Interviewer: How does a small protein grip a surface where charged side chains lie among oily ones, and covering either kind means displacing water? That is the problem at this site on RusA, a crossover junction endodeoxyribonuclease from Nocardiopsaceae.

The target sequence is: MTTPTTGRTVIVTLPPKLPLLSSNQRPHWATKARRTRLIRDTAAWTTRALREAPMQRAVVTAVVHPKTNRQFDPDNYHPTAKAALDGVVDAGLLPDDDKRHVIRTSYEAGPKTPEGWRFELRIEEVA

The starting minibinder, 89 residues long, is: DEDDYTFEELAELWKNLMMRDLLEQFMRRFREEGGDAEAEGRKFYNEMTETFLEGNLDESDDEQRRIANELRREFAAELEEIIREFRRQ

Computed backbone of the complex, before any changes:
């Protein structure tokens, strides 16, 4: 049984070609830290630009758009989702990303984006 | 690791793909709210630029510092172009 939403949905769409993090990659720790910060800051500024009113609780869906039609597991992008959600919190849309505020996080593969891999958070406010 | 974007490539990506769209979106929303969209837009753009540089610039790397200084000049010129275009809408 899913938690009912209030109908307000905020879409935080990150630009194509942003260097994402996947759990099946083994980058050097400095590279991982840089990508984490870049994803977090990009998500924060994208969220601030939306100027949406804060919400208390949400259900979050991470949507991963591949560059090509090759098969992939969107769940592998949980490090990107974590960094992006930290950015959403930095921007003030949600107070924190703990279970009291983010009820659940789900993962989906979205349509191909030929200009590059693209990541977005679909954030649905709940009561 | 070594497959990651260079600082110059990241800066170019950020400039061309993120800054214009986000600034225009921000200013349009702020205008709808009745505020001073251009003043807030300049502040937003400058803060966004410095956040990117703070997170990605290696201050000990002379070449990156040179690129960053050039980028600041380019960004200032682009900001004024974006503001000019925004006024025409």

Designer: Every structure and outcome here is computed, not measured. At the start, the binder's second and third helices lie against the target helix bearing Trp45 and Ala49, and reach Arg51 in the loop beyond. The binder's opening loop and first helix meet target Pro19.

Interviewer: What happens to binding if we go with Phe30Ile?

Designer: It is predicted to improve, and this mutant becomes the baseline. Position 30, in the binder's second helix, rests against target Arg51 with either residue. A compact aliphatic group may suit the arginine's hydrocarbon stem better than a ring, though the unchanged contact doesn't establish that.

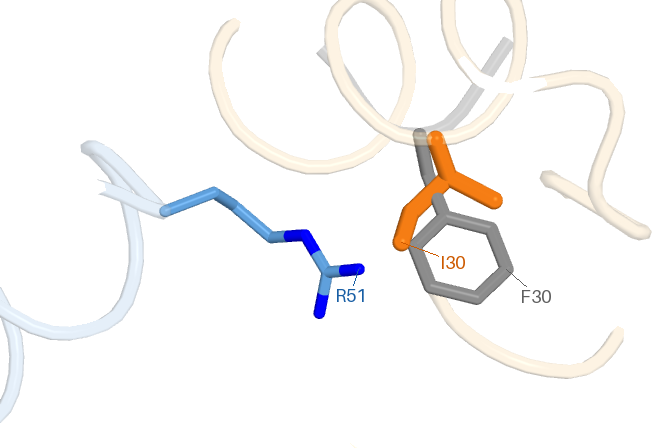
Phe30Ile beside target Arg51, with the old side chain gray, the new one orange and the target blue. Dashes in these pictures mark polar contacts in a single prediction; the text goes by what most predictions agree on, which may be fewer bonds.

Interviewer: Does the Leu17Gly mutant enhance binding?

Designer: No, it reduces predicted binding, so leucine stays. Leu17, in the binder's first helix, only grazes target Pro15 and Pro16, and glycine holds no lasting contact. Binder Asp3 gains a backbone hydrogen bond to target Arg35, but binder Leu22 loses target Trp45. Glycine's flexibility may loosen the helix.

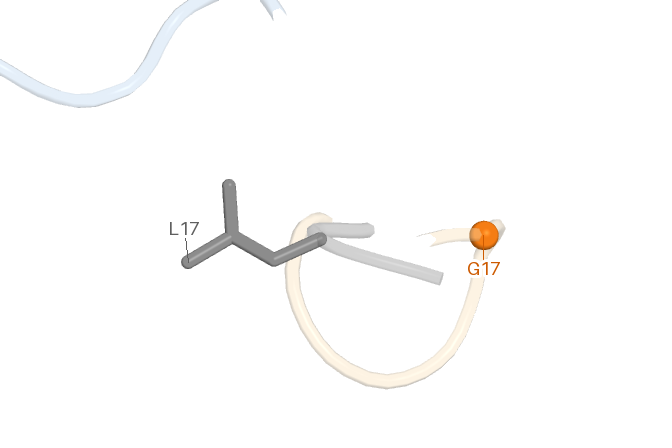
Leu17Gly, with the old binder superimposed on the new pose.

Interviewer: If Arg29Trp and Phe44Asp went in together, would the complex be more or less stable?

Designer: Far less stable, by prediction, and neither is kept. In the baseline, binder Arg29 hydrogen-bonds to the target's Leu50 backbone, leans on its Arg51 and forms a salt bridge with its Glu52. Binder Phe44, in the third helix, covers target Trp45, Arg48 and Ala49. The mutant cannot be placed reliably. Losing the arginine's polar bonds could hurt, as could burying a carboxylate, but the effects can't be separated.

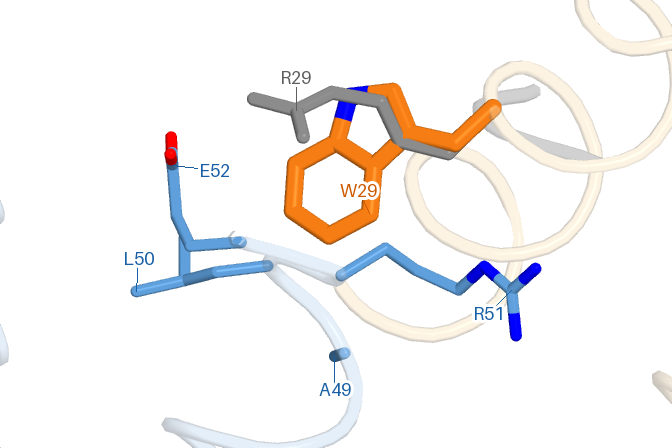
Arg29Trp, with the mutant overlaid on the earlier pose near target Ala49, Leu50, Arg51 and Glu52.

Interviewer: Does binding rise after Met18Glu?

Designer: Yes, predicted binding rises, and Glu18 joins the baseline. This position lies in the loop between the binder's first two helices. Methionine touches target Thr42 in the starting design but has no consistent partner once Ile30 is present. Glutamate settles against target Pro15 and Pro16, while binder Trp14 loses target Trp45. The added loop packing may help; no salt bridge appears.

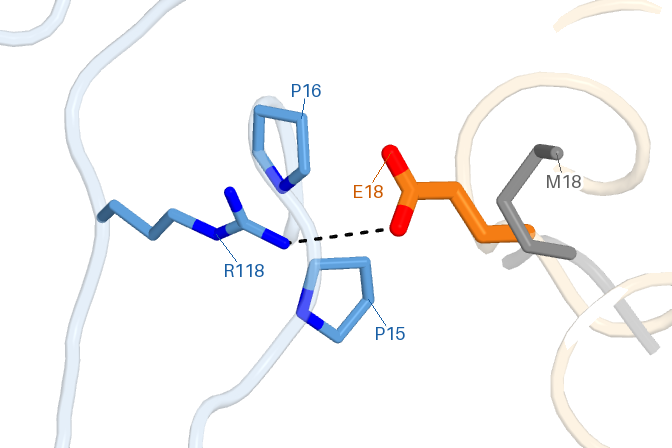
Met18Glu with target Pro15, Pro16 and Arg118.

Interviewer: With Glu18 in place, is the Leu17Gly mutant a weaker or stronger partner?

Designer: Much weaker, it appears from the model, so the baseline stands. Binder Leu17 now rests on target Pro15. Glycine gives that up, and binder Phe44 also loses target Arg48. Since glycine does poorly in both backgrounds, I infer that leucine supplies packing, helix stability or both.

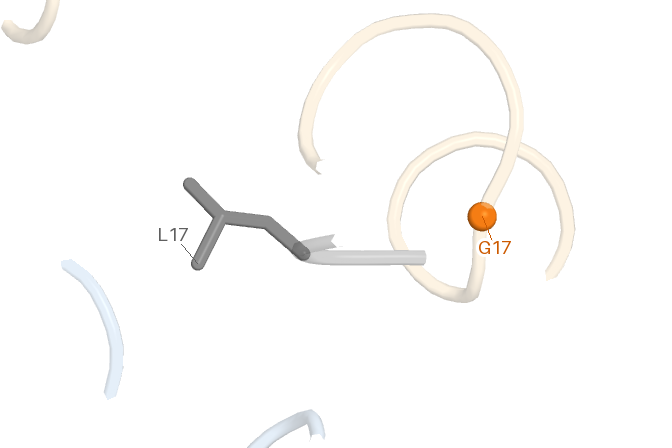
Leu17Gly, with the previous binder overlaid on the mutant's pose.

Interviewer: What does Glu54Trp do to binding?

Designer: Modelled binding gets weaker, and Glu54 stays. Neither residue at this third-helix position keeps hold of the target. Elsewhere, binder Tyr5 and Phe52 pick up target Leu38 and Trp45 respectively, while binder Glu33 stops resting against target Arg51. Those mixed changes don't clearly explain the decline.

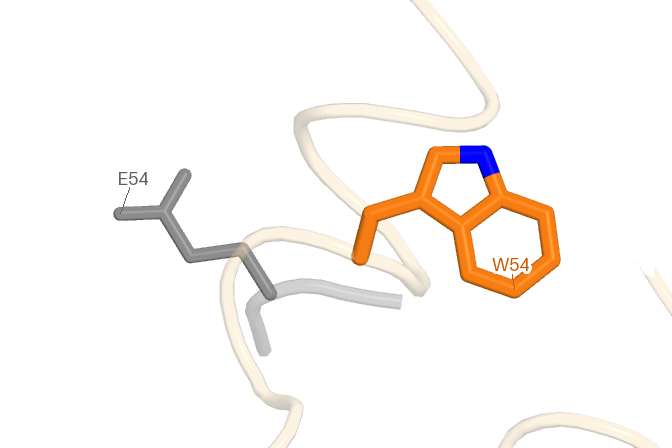
Glu54Trp, with the old binder aligned to the new pose.

Interviewer: Does Arg29Tyr enhance binding?

Designer: No, it sharply reduces predicted binding and is dropped. From the second helix, arginine hydrogen-bonds to the target's Leu50 backbone and lies along target Leu50 and Arg51. With tyrosine the binder docks differently: the new residue meets target Pro19, Arg34, Arg35 and Leu38, hydrogen-bonding to Arg35. Arginine's long reach and hydrogen-bond donors probably help fix the original orientation, and new contacts need not mean a better complex.

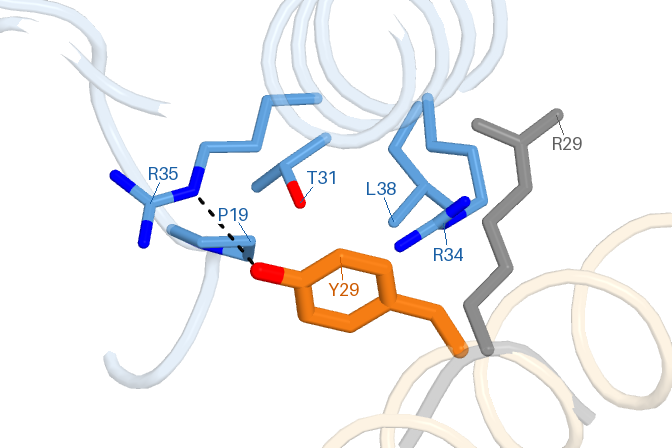
Arg29Tyr with target Pro19, Thr31, Arg34, Arg35 and Leu38, the old binder superimposed on the new pose.

Interviewer: Would Glu18Ile make the complex more or less stable?

Designer: About equally stable, as computed, so Glu18 remains. Isoleucine trades target Pro15 and Pro16 for Thr42, and binder Trp14 gains target Leu38, Asp41 and Trp45. An oily residue matching glutamate suggests that the advantage over methionine doesn't require negative charge.

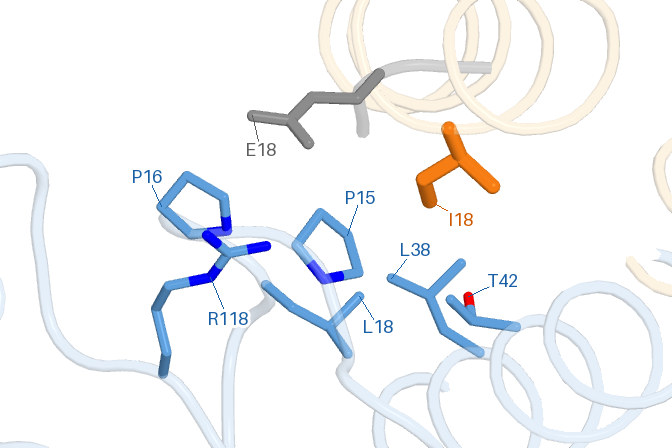
Glu18Ile with target Pro15, Pro16, Leu18, Leu38, Thr42 and Arg118.

Interviewer: Tell me whether binding rises after Leu22Ile with Thr51Gln.

Designer: Yes, it rises in the prediction, and both enter the baseline. In the binder's second helix, Leu22 touches target Trp45, Thr46 and Ala49, whereas isoleucine keeps only the tryptophan. In the third, binder Gln51 preserves threonine's packing against that tryptophan and adds a hydrogen bond to it, plausibly through its longer reach. Binder Trp14 and Gln25 also gain target Leu38 and Ala49 respectively, and binder Asn56 hydrogen-bonds to target Arg34. Neither mutation can be credited alone.

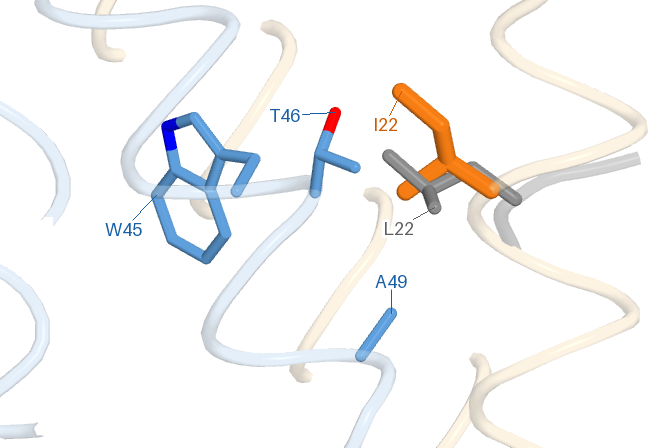
Leu22Ile with target Trp45, Thr46 and Ala49.

Interviewer: Is the Gln51Asp mutant a weaker or stronger partner?

Designer: Apparently neither, in the model, and glutamine is retained. Aspartate keeps both the packing and the hydrogen bond with target Trp45, consistent with either residue offering an oxygen to the indole NH. It also brings negative charge near target Asp41, and binder Gln25 loses target Ala49, without an evident net cost.

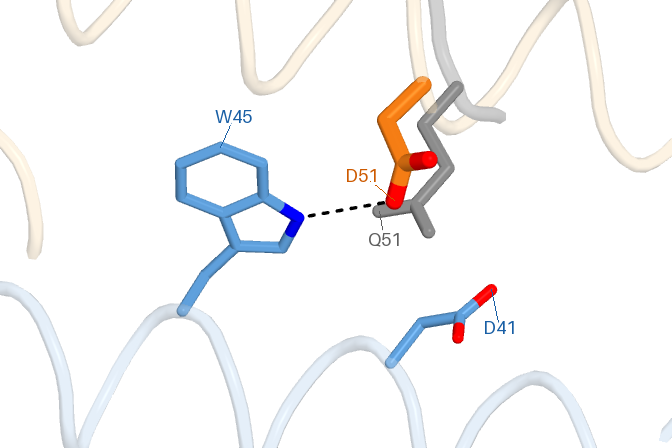
Gln51Asp with target Asp41 and Trp45.

Interviewer: What happens if we go with Glu47Met?

Designer: Nothing much; predicted binding is roughly unchanged, and Glu47 stays. Both side chains reach from the third helix to target Trp45, presumably using their hydrocarbon portions. Elsewhere, binder Tyr5 and Gln51 gain hydrogen bonds and Glu18 meets target Pro15, while binder Leu10, Leu13 and Trp14 lose packing. These shifts may cancel.

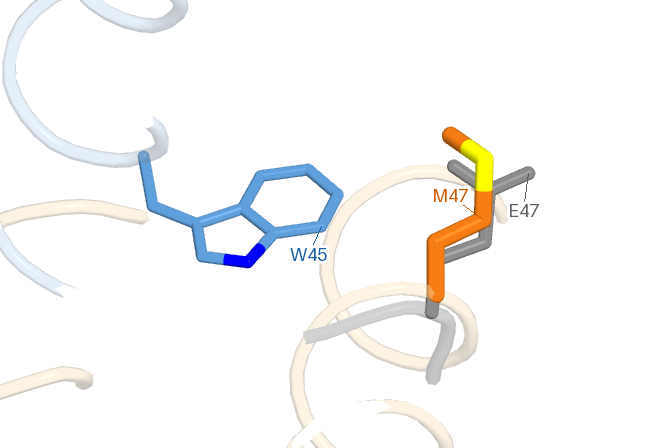
Glu47Met beside target Trp45.

Interviewer: Does Asp4Glu enhance binding?

Designer: No, computed binding is essentially unaltered, and so the baseline stands. In the binder's opening loop, aspartate touches target Ala30 and pairs with target Arg34. The longer glutamate keeps only the alanine contact. A salt bridge on a flexible loop, competing with water, may be worth little.

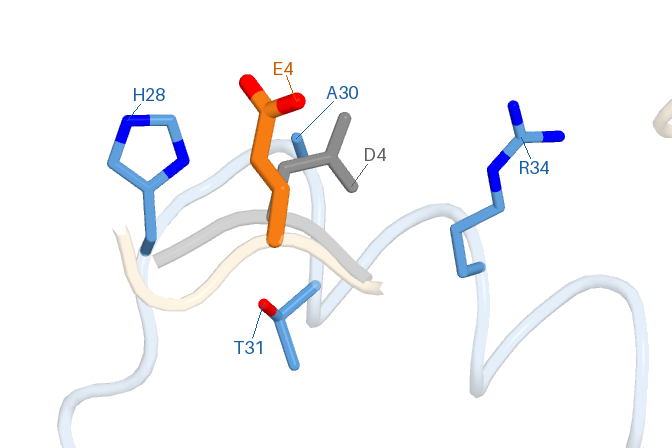
Asp4Glu with target His28, Ala30, Thr31 and Arg34.

Interviewer: If Asp3Gln went in, would the complex be more or less stable?

Designer: About equally stable, by prediction, so it isn't carried forward. Glutamine loses aspartate's contact with target His28 but keeps the backbone hydrogen bond to target Thr31. Such a bond needn't depend on the side chain, which may explain this loop position's tolerance.

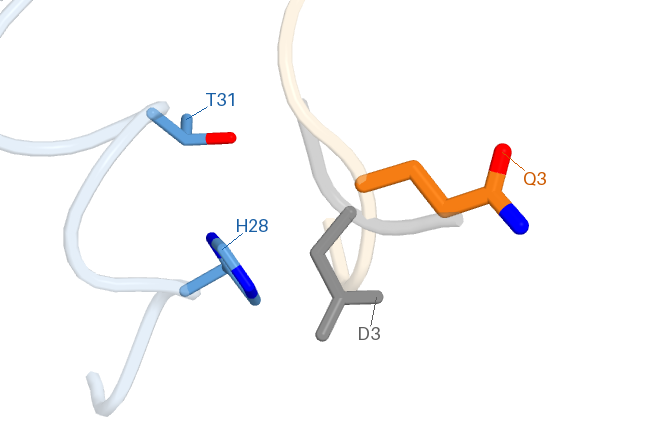
Asp3Gln with target His28 and Thr31.

Interviewer: Does binding rise after Gln25Asp?

Designer: No, it stays about flat in the model, and Gln25 remains. From the second helix, glutamine lies against target Ala49 and Leu50, while the shorter aspartate just brushes the alanine. Binder Met19 gains target Thr42 and binder Arg29 gains packing against target Leu50, perhaps compensating.

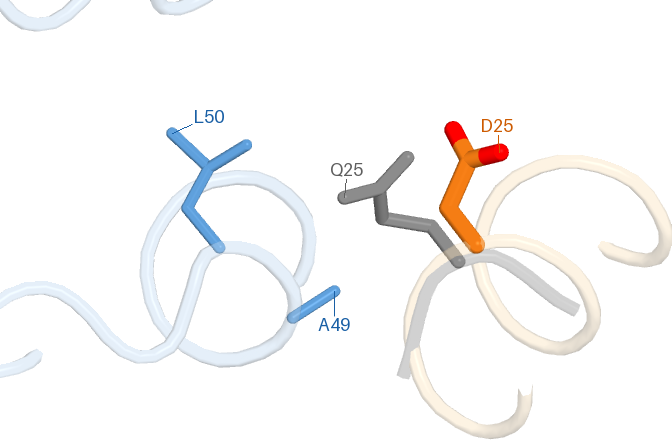
Gln25Asp with target Ala49 and Leu50.

Interviewer: Does Gln25Asn make a weaker or stronger partner?

Designer: Neither, the prediction suggests, so the baseline holds. Asparagine also only skims target Ala49, this time without gains elsewhere. Shortening is tolerated with or without charge, so glutamine's packing probably contributes little.

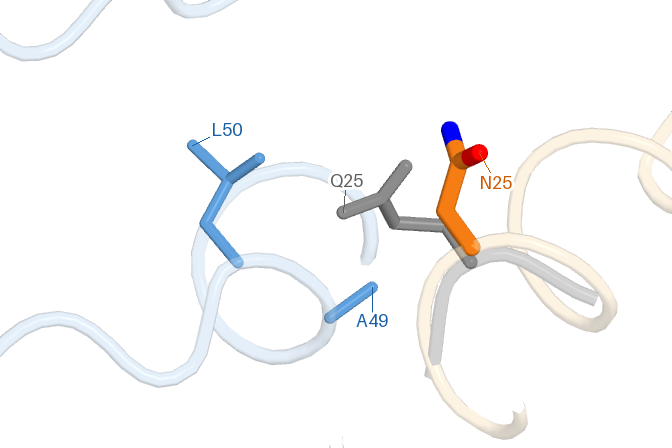
Gln25Asn with target Ala49 and Leu50.

Interviewer: What happens to binding with Met19Val?

Designer: It is predicted to improve, and valine is kept. At the start of the binder's second helix, methionine has no persistent partner, whereas valine sits against target Trp45. Binder Trp14 also reaches that ring, binder Glu18 meets target Pro15, and binder Glu47 forms a salt bridge with target Arg48. Binder Leu10, Trp14 and Leu17 lose target Arg34, Leu38 and Leu18 respectively. The compact side chain may let the helices close around the tryptophan.

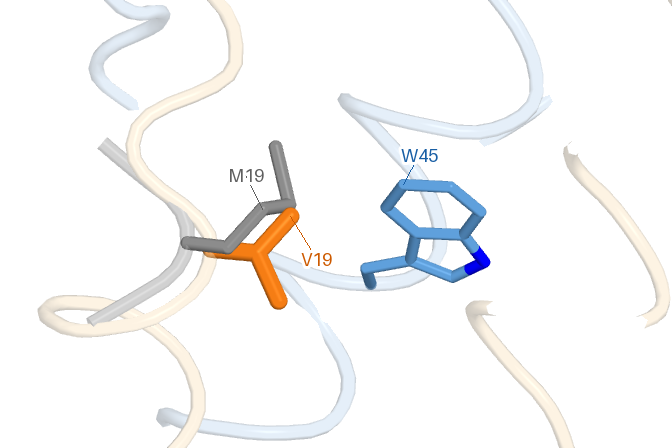
Met19Val beside target Trp45.

Interviewer: Which design comes out best overall?

Designer: The one combining Met18Glu, Met19Val, Leu22Ile, Phe30Ile and Thr51Gln. Its predicted binding is far better than the starting design's, and its interface is modelled with confidence.

Its sequence is: DEDDYTFEELAELWKNLEVRDILEQFMRRIREEGGDAEAEGRKFYNEMTEQFLEGNLDESDDEQRRIANELRREFAAELEEIIREFRRQ

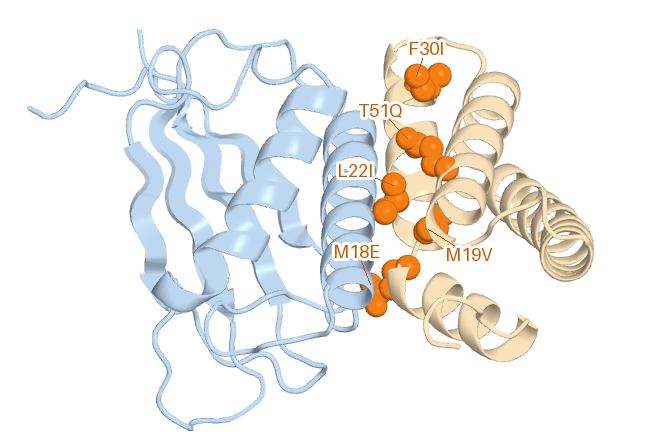
The final complex, with the target pale blue, the binder pale orange and side chains that differ from the start as orange spheres.

Interviewer: So what does this target want from a binder?

Designer: The predictions favor a nonpolar enclosure for target Trp45, built from binder Trp14, Leu17, Val19, Ile22, Phe44 and Met48, with a hydrogen-bonding glutamine or aspartate at position 51. They also favor a grip on the target's Leu50 and Arg51: binder Arg29 bonds to the backbone, Phe26 and Ile30 flank the arginine, and Glu33 meets its charge. Binder Leu13, Leu17 and Phe52 cover target Leu38, while binder Glu47 and Glu54 pair with target Arg48 and Arg37.

Binder positions 3, 4, 25 and 47 tolerate the substitutions tried, and position 18 does about equally well with glutamate or isoleucine. The predictions argue against glycine at 17, tyrosine at 29, tryptophan at 54, and the pairing of Arg29Trp with Phe44Asp. At positions 19 and 30, they favor compact, branched hydrophobic side chains over the larger ones they replace.